# Substitutions in a nanobody designed against HypA

Target, hydrogenase maturation factor HypA from Cyanophyceae (possibly a single domain): MAELWLMQNLLETAVNRARQLGAHHIHEIKIQIGAASDVTPESLAQAFEVVKNGTIAQDAHLHSEYLPIVCYCATCNVEFQPIDPLYQCPECHQPYCEIRQGQELELNDLEIS

Starting binder, a 125-residue nanobody (VHH): QVQLVETGGGLVQTGGSLRLSCKASGRSLDGYRIGWFRQAPGKERDFVAKIKWGLGSTTYADSVKGRFTISRDNASNMVYLLMNNLKPEDTAVYYCAAGDLWYGSGYSESEYDYWGQGTQVTVSS

Folding the sequences together gives this model.
Amino acid sequence: MAELWLMQNLLETAVNRARQLGAHHIHEIKIQIGAASDVTPESLAQAFEVVKNGTIAQDAHLHSEYLPIVCYCATCNVEFQPIDPLYQCPECHQPYCEIRQGQELELNDLEIS
Amino acid sequence: QVQLVETGGGLVQTGGSLRLSCKASGRSLDGYRIGWFRQAPGKERDFVAKIKWGLGSTTYADSVKGRFTISRDNASNMVYLLMNNLKPEDTAVYYCAAGDLWYGSGYSESEYDYWGQGTQVTVSS
């Protein structure tokens, strides 16, 4: 499952950064998740609760900022939030318009001690 | 360790097409972002395109949008850069790079830990 390996990778990254800063505990992890990332905050939160056990993040809270999809149609020169999985332009109905926001998957901040 | 080897560079006319390949070896790439960068003579290394290996999402520099396509083949651990409608300003050494998926946004070369040797692309008028 993508959620498990994603959260295992997040934990590894967070723990490495925390240890490089001389920390022994992680209290909060802040991430950004785009709506076009093929994962949901709920599925990531469930996976996080599994993978955090036995680590310096075992008592940490995961905070997710969920960013909506914003697409661009070059033909019509418009930005829009798609209402369908094909990312169709609302004017010309061209599918698979360029995604300008919504693909984020980033570790933004750690609260450590 | 991830080892990256680029192939597919060469000489091509303006308006032509070329496909670069990057073979990755060493370990699973699921937690990595793979990027293409290029360095024109006398210039700094610039971002071209990136793909989040495990997720498949892609991003492009404004200068190549609509002309270049990054893709992957999970079975062969290959990343490709299909370059269409090439222009003389696309002339550069192209590098494949791998970095931690969660570290930064992936636009800066400093966010990538593993680099290939580069492959030369020359676009003639």

The site comprised a helical stretch of the target from Ala2 to Thr13, strand residues including Ile31, Ile33, Glu98 and Leu105 to Leu107, and loop residues Ala36 to Asp38 and Gln103. Numbering is sequential along each chain and follows no antibody scheme.

All structures and outcomes here were computed by a prediction model, and none was measured in an assay. Each mutant was built on and compared with the parent, meaning the best design up to that point.

## 1. S57H

For the S57H mutant, the interface was predicted to bind better. Ser57, in the binder's CDR2, had made no lasting contact, whereas histidine rested against Ser37 in a target loop. The longer side chain probably bridged a gap that serine could not. Although binder Leu101 lost its contact with target Leu105, the mutant became the parent.

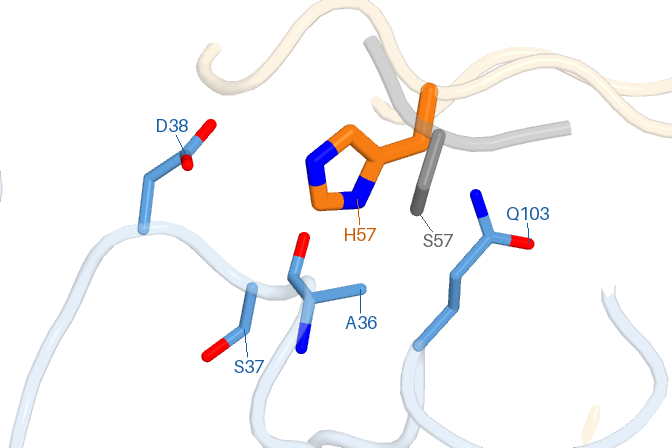
S57H near target Ala36, Ser37, Asp38 and Gln103, with the old side chain gray, the new one orange and target residues blue. Each close-up shows one of several predicted models, with close polar atoms joined by dashes; the text counts only contacts that most of the models share.

## 2. Y103L

Modelling Y103L suggested much better binding. The CDR3 tyrosine had lain against target Arg17 in the starting design but had no stable contact in the parent. Leucine settled against Thr13 on the target helix, where a compact aliphatic group plausibly suits the threonine methyl. Binder Asp62 also came near the like-charged target Glu98. The substitution was carried forward.

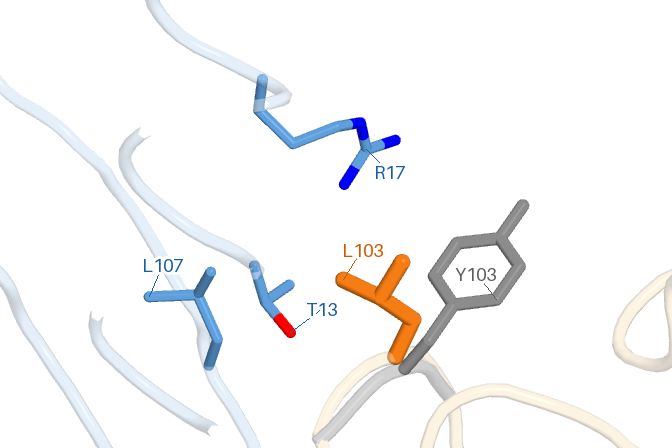
Y103L with target Thr13, Arg17 and Leu107.

## 3. K52Q

Carrying K52Q, the binder was about level with the parent in predicted binding. Lys52 in CDR2 had hydrogen-bonded to the backbone of target Gln103, and glutamine did the same, so the positive charge appeared dispensable. Binder His57 gained a hydrogen bond to the backbone of target Ala36, without evident benefit. The parent was kept.

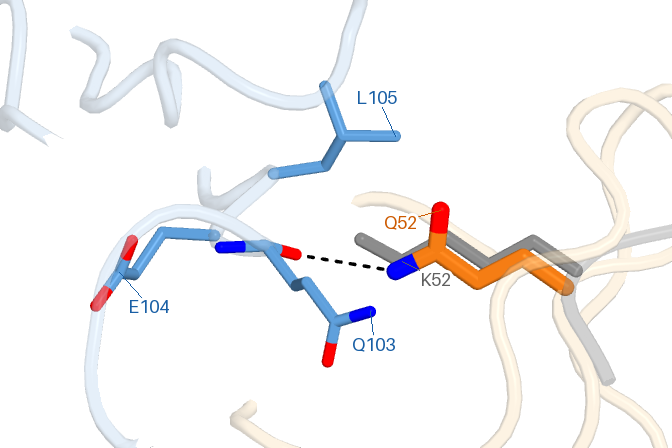
K52Q with target Gln103, Glu104 and Leu105.

## 4. H57R

The H57R interface was computed to bind worse. Arginine gave up the histidine's contact with target Ser37, instead hydrogen-bonding to the target's Ala36 backbone and leaning on its Gln103. Binder Asp62 moved away from target Glu98. A flexible, charged chain may have been a poor replacement for a ring against Ser37, and His57 stayed.

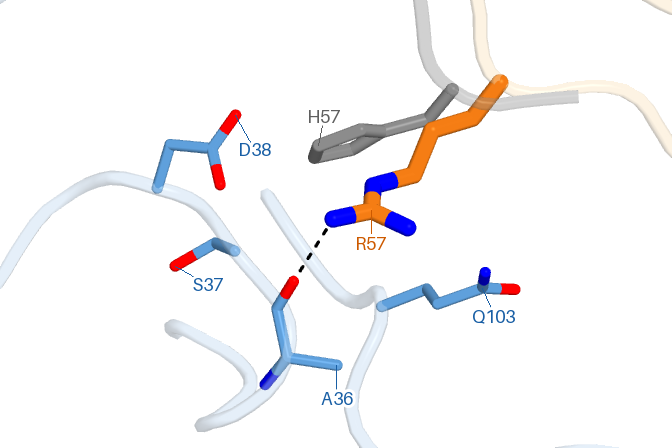
H57R with target Ala36, Ser37, Asp38 and Gln103.

## 5. W102F

The prediction for W102F pointed to poorer binding. Trp102 in CDR3 sat between the target's helix and strands, contacting Leu6, Met7, Asn9, Leu10, Ile31, Leu105, Glu106 and Leu107. It also hydrogen-bonded to the Leu6 backbone and paired backbone to backbone with Leu107.

Phenylalanine kept that pairing and picked up target Thr13, while binder Leu103 reached target Leu107. However, it lost the Leu6 hydrogen bond and the side-chain contacts with Met7, Ile31, Glu106 and Leu107. The smaller ring, lacking an indole NH, seemed to fill the pocket incompletely and was not kept.

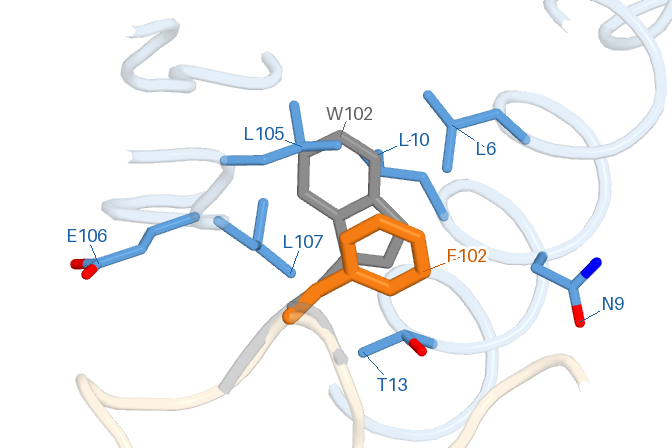
W102F among target Leu6, Asn9, Leu10, Thr13 and Leu105 to Leu107.

## 6. H57Y

With H57Y, the binder was essentially unchanged in modelled binding. Tyrosine preserved the contact with target Ser37, added a hydrogen bond to its backbone and reached target Gln103. Binder Asp62 again left target Glu98. Either ring apparently served against Ser37, and the extra contacts brought no clear gain. Histidine was retained.

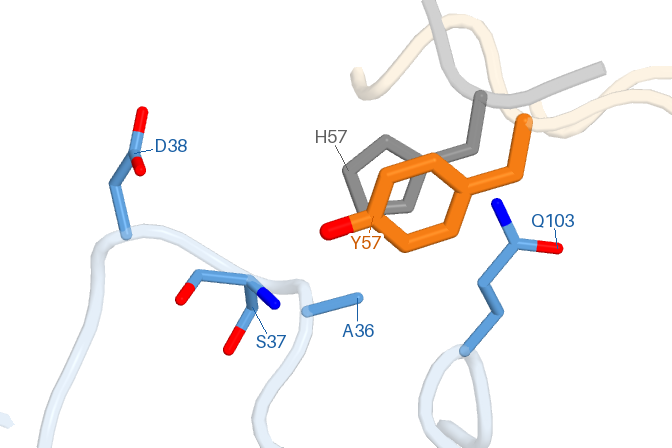
H57Y with target Ala36, Ser37, Asp38 and Gln103.

## 7. K52R and D100P

For the K52R and D100P double mutant, binding was predicted to be far worse. Arg52 lost the lysine's hydrogen bond and only grazed target Gln103 to Leu105. In CDR3, Asp100 had both touched and hydrogen-bonded to target Thr13, and proline did neither.

Binder His57 lost target Ser37, Trp102 lost target Met7, and Asp62 drew away from target Glu98, while the binder's Gly31 backbone gained a hydrogen bond to target Asn9. This mutant alone could not separate the two substitutions, and neither was adopted.

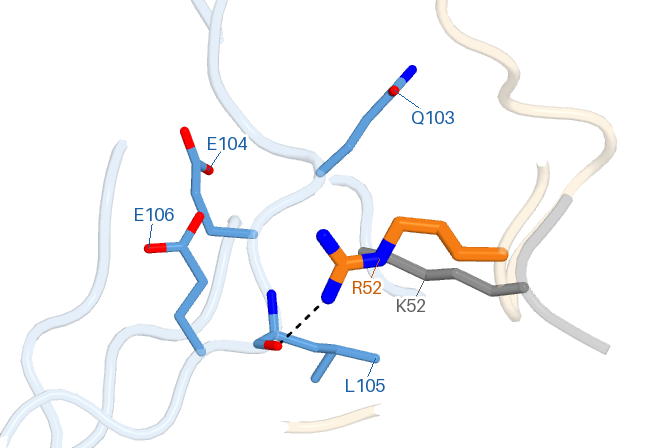
K52R in the double mutant, with target Gln103 to Glu106.

## 8. K52R

Modelling K52R alone suggested unchanged binding. Arginine kept the hydrogen bond to the target's Gln103 backbone, although binder Trp102 lost contact with target Met7. The previous large drop therefore probably came from D100P, by itself or in combination with the arginine. The parent stayed as it was.

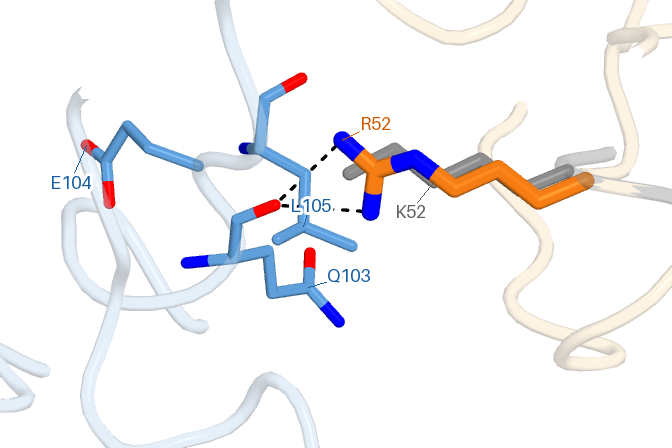
K52R with target Gln103, Glu104 and Leu105.

## 9. D100K

Carrying D100K, the binder was severely impaired in predicted binding. Lysine lost the aspartate's hydrogen bond to target Thr13 and merely brushed Glu12, Thr13 and Asn16. Binder Trp102 gained a hydrogen bond to target Asn9 and lost Met7. A short carboxylate can accept a bond from a threonine hydroxyl, a role that a long, positive side chain presumably could not fill. Asp100 was retained.

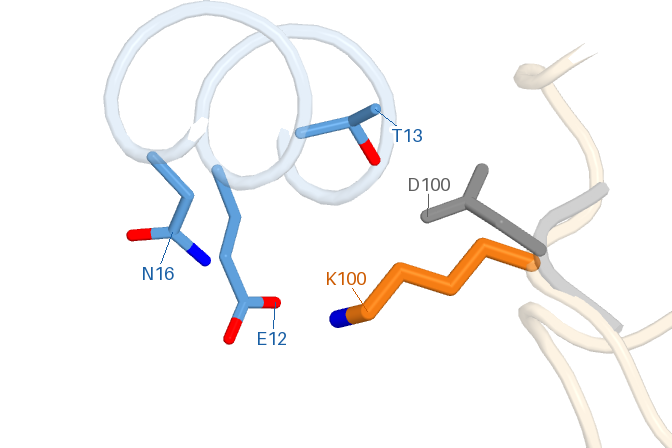
D100K with target Glu12, Thr13 and Asn16.

## 10. E111D

The E111D interface was expected to bind no differently. Neither glutamate nor aspartate at this CDR3 position made a persistent contact with the target. Shortening the side chain while keeping its charge seemed to matter little, and the parent was kept.

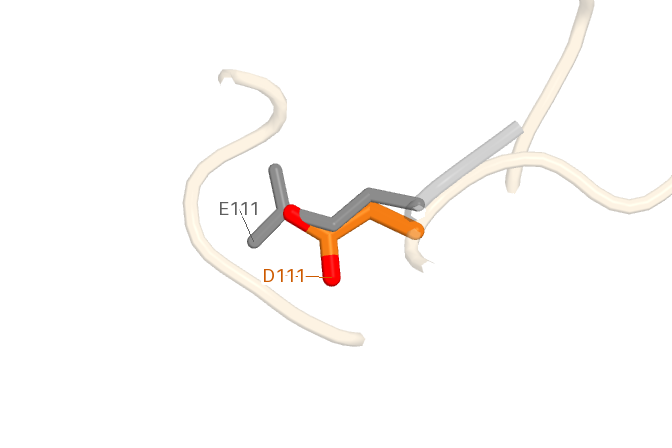
E111D, with no target residue close enough to be drawn.

## 11. W102I

The calculation for W102I indicated much poorer binding. The binder could not be placed reliably, so no new contacts could be read. Isoleucine is hydrophobic, but it lacks the broad ring and the NH that tryptophan had presented between target Leu6 and Leu107. Hydrophobicity alone was apparently insufficient, and the substitution was dropped.

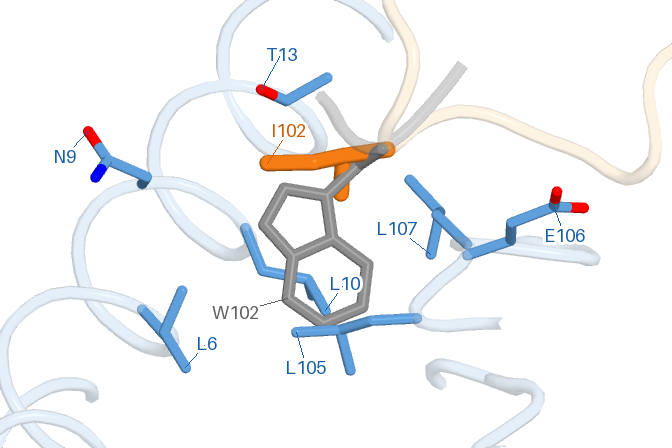
W102I with target Leu6, Asn9, Leu10, Thr13 and Leu105 to Leu107.

## 12. L103F

With L103F, the binder fell far below the parent in computed binding. Phenylalanine gave up the leucine's contact with target Thr13 and lay against Arg17, as the starting tyrosine had. Since both aromatic residues fared much worse than leucine, ring size or shape was a likelier problem than the tyrosine hydroxyl. Leu103 stayed.

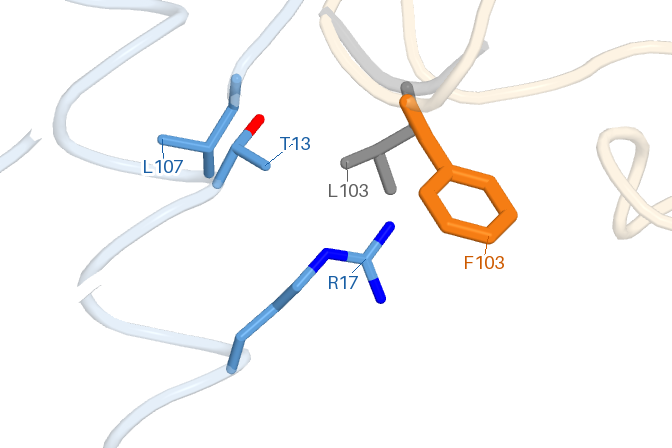
L103F with target Thr13, Arg17 and Leu107.

## 13. G104R

For the G104R mutant, the interface was predicted to bind far worse. Gly104 in CDR3 had been in marginal contact with target Glu106. Arginine could in principle pair with that carboxylate, but the model gave no trustworthy placement of the binder. The loop may have lacked room for a side chain here, and glycine was kept.

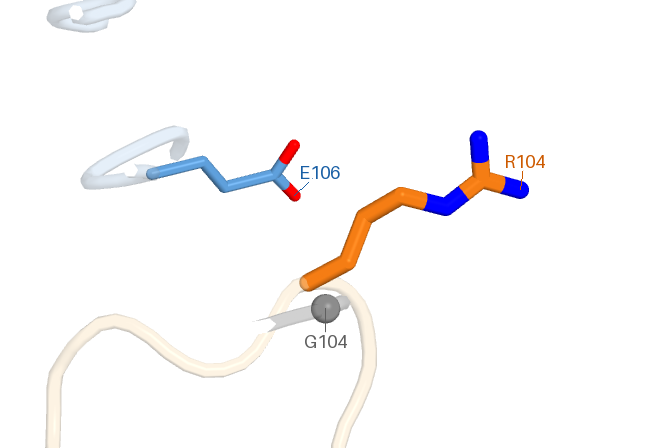
G104R with target Glu106.

## 14. G104N

Modelling G104N suggested a large loss of binding. Asparagine, like glycine, only skimmed target Glu106. Farther off, binder His57 lost target Ser37 and binder Asp62 moved away from target Glu98. The local contacts did not explain the drop, though the loop may need a backbone conformation that glycine adopts most easily. The mutant was set aside.

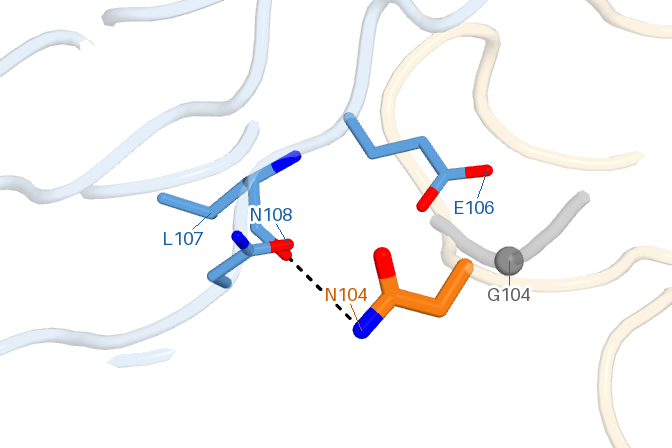
G104N with target Glu106, Leu107 and Asn108.

## 15. L103S

Carrying L103S, the binder was greatly impaired in predicted binding. No dependable arrangement of the complex emerged. Serine is small and polar, and probably could not cover target Thr13 as leucine had. Together with the aromatic results, this suggested a preference for a medium-sized aliphatic side chain. Leucine remained.

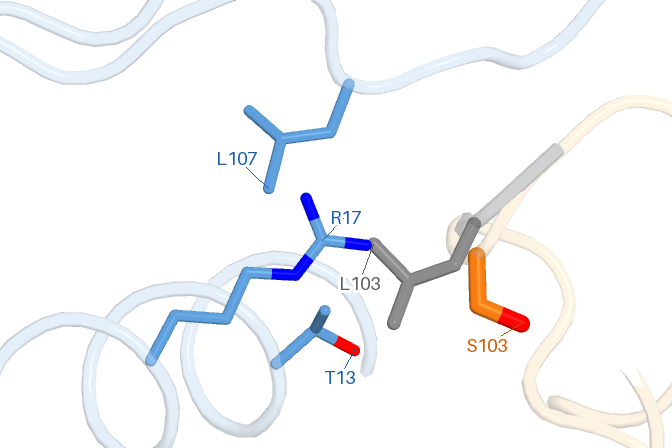
L103S with target Thr13, Arg17 and Leu107.

## 16. D100P and W102F

The interface with both D100P and W102F was computed to bind far worse. The binder's position was too uncertain to assign contacts. The pair removed the side chains that had hydrogen-bonded to target Thr13 and to the Leu6 backbone. W102F alone had cost less, so proline probably added to the damage. Neither was carried forward.

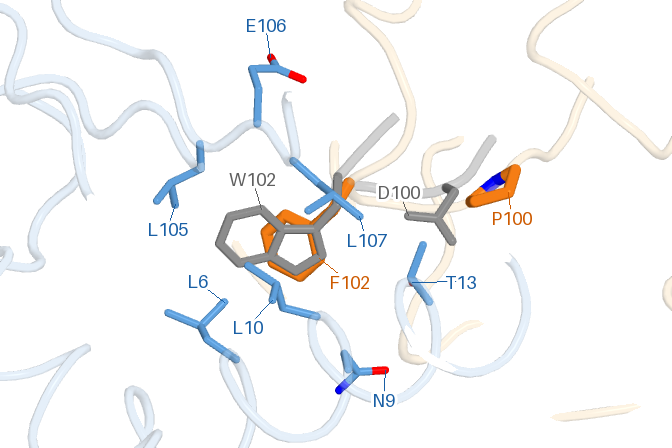
W102F and D100P with target Leu6, Asn9, Leu10, Thr13 and Leu105 to Leu107.

## 17. G104D and S105R

The prediction for G104D with S105R was poorer binding. Binder Asp104 stayed at the fringe of target Glu106. The backbone of binder Ser105 had hydrogen-bonded to that glutamate, whereas Arg105 held no consistent contact. Binder Asp62 also withdrew from target Glu98.

Either CDR3 substitution could have been responsible, and the contacts did not show why the drop was smaller than with the other replacements of Gly104. The parent was kept.

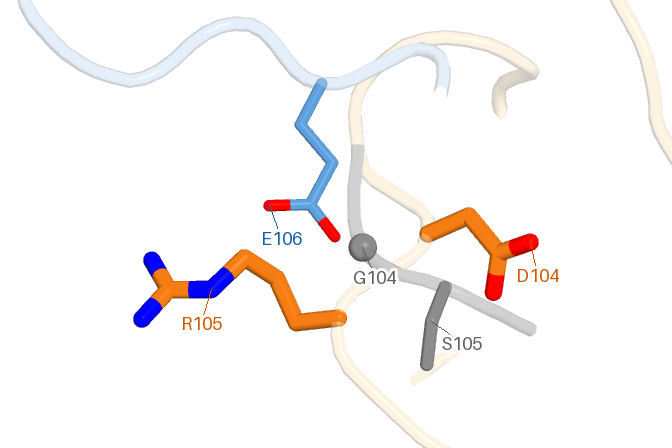
S105R and G104D with target Glu106.

## 18. D100G

With D100G, the binder was much weaker than the parent in modelled binding. Glycine lost both the hydrogen bond and the close contact with target Thr13. Because simply removing the side chain was so costly, the lysine and proline results probably reflected, at least partly, the loss of the aspartate itself. Asp100 stayed.

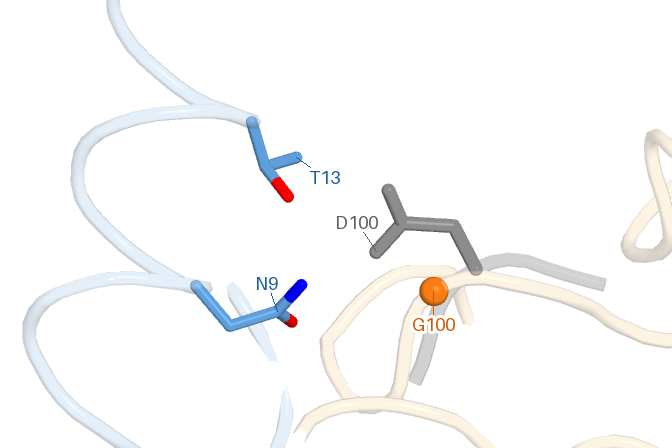
D100G with target Asn9 and Thr13.

## 19. K52V and G54I

For the K52V and G54I double mutant, the interface was predicted to bind better. Val52 gave up the hydrogen bond to the target's Gln103 backbone and made no regular contact. Also in CDR2, Gly54 had only grazed target Trp5, whereas isoleucine nestled against Trp5 and Leu6. Binder His57 gained a hydrogen bond to target Asp38.

Covering nonpolar helix surface was a plausible source of the gain, but neither substitution was tested alone. Both were carried forward.

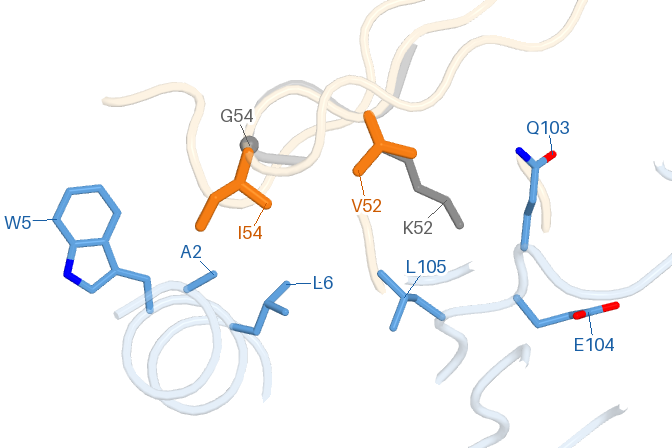
G54I and K52V with target Ala2, Trp5, Leu6 and Gln103 to Leu105.

## The final design

Mutant 19 was the best design overall, carrying K52V, G54I, S57H and Y103L. Its predicted binding was far better than that of the starting nanobody, and the modelled interface was moderately confident.

Final sequence: QVQLVETGGGLVQTGGSLRLSCKASGRSLDGYRIGWFRQAPGKERDFVAKIVWILGHTTYADSVKGRFTISRDNASNMVYLLMNNLKPEDTAVYYCAAGDLWLGSGYSESEYDYWGQGTQVTVSS

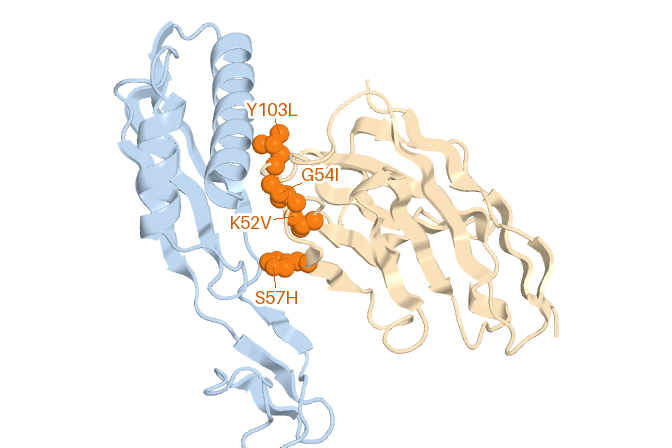
The final complex, with the target pale blue, the binder pale orange and side chains that differ from the start as orange spheres.

## What the predictions favor against HypA

The predictions favor a CDR3 anchored by tryptophan at binder position 102, filling the pocket lined by target Leu6, Met7, Leu10, Ile31, Ile33 and Leu105 and hydrogen-bonding to the backbone at Leu6 and Leu107. Around target Thr13, they favor a short hydrogen-bond acceptor, aspartate, at binder position 100 and a compact aliphatic residue, leucine, at 103. Glycine was preferred at binder position 104.

In CDR2, they favor histidine or tyrosine at 57 against target Ser37. Isoleucine at 54, over target Trp5 and Leu6, was favored in combination with valine at 52, a position that otherwise accepted lysine, glutamine or arginine about equally. The final model also held salt bridges from binder Arg27 to target Glu12 and from binder Lys65 to target Glu98, but neither was probed by substitution.

The binder changes to avoid, by these predictions, are smaller hydrophobic residues at 102, aromatic residues or serine at 103, lysine, glycine or proline at 100, an added side chain at 104, and arginine at 57.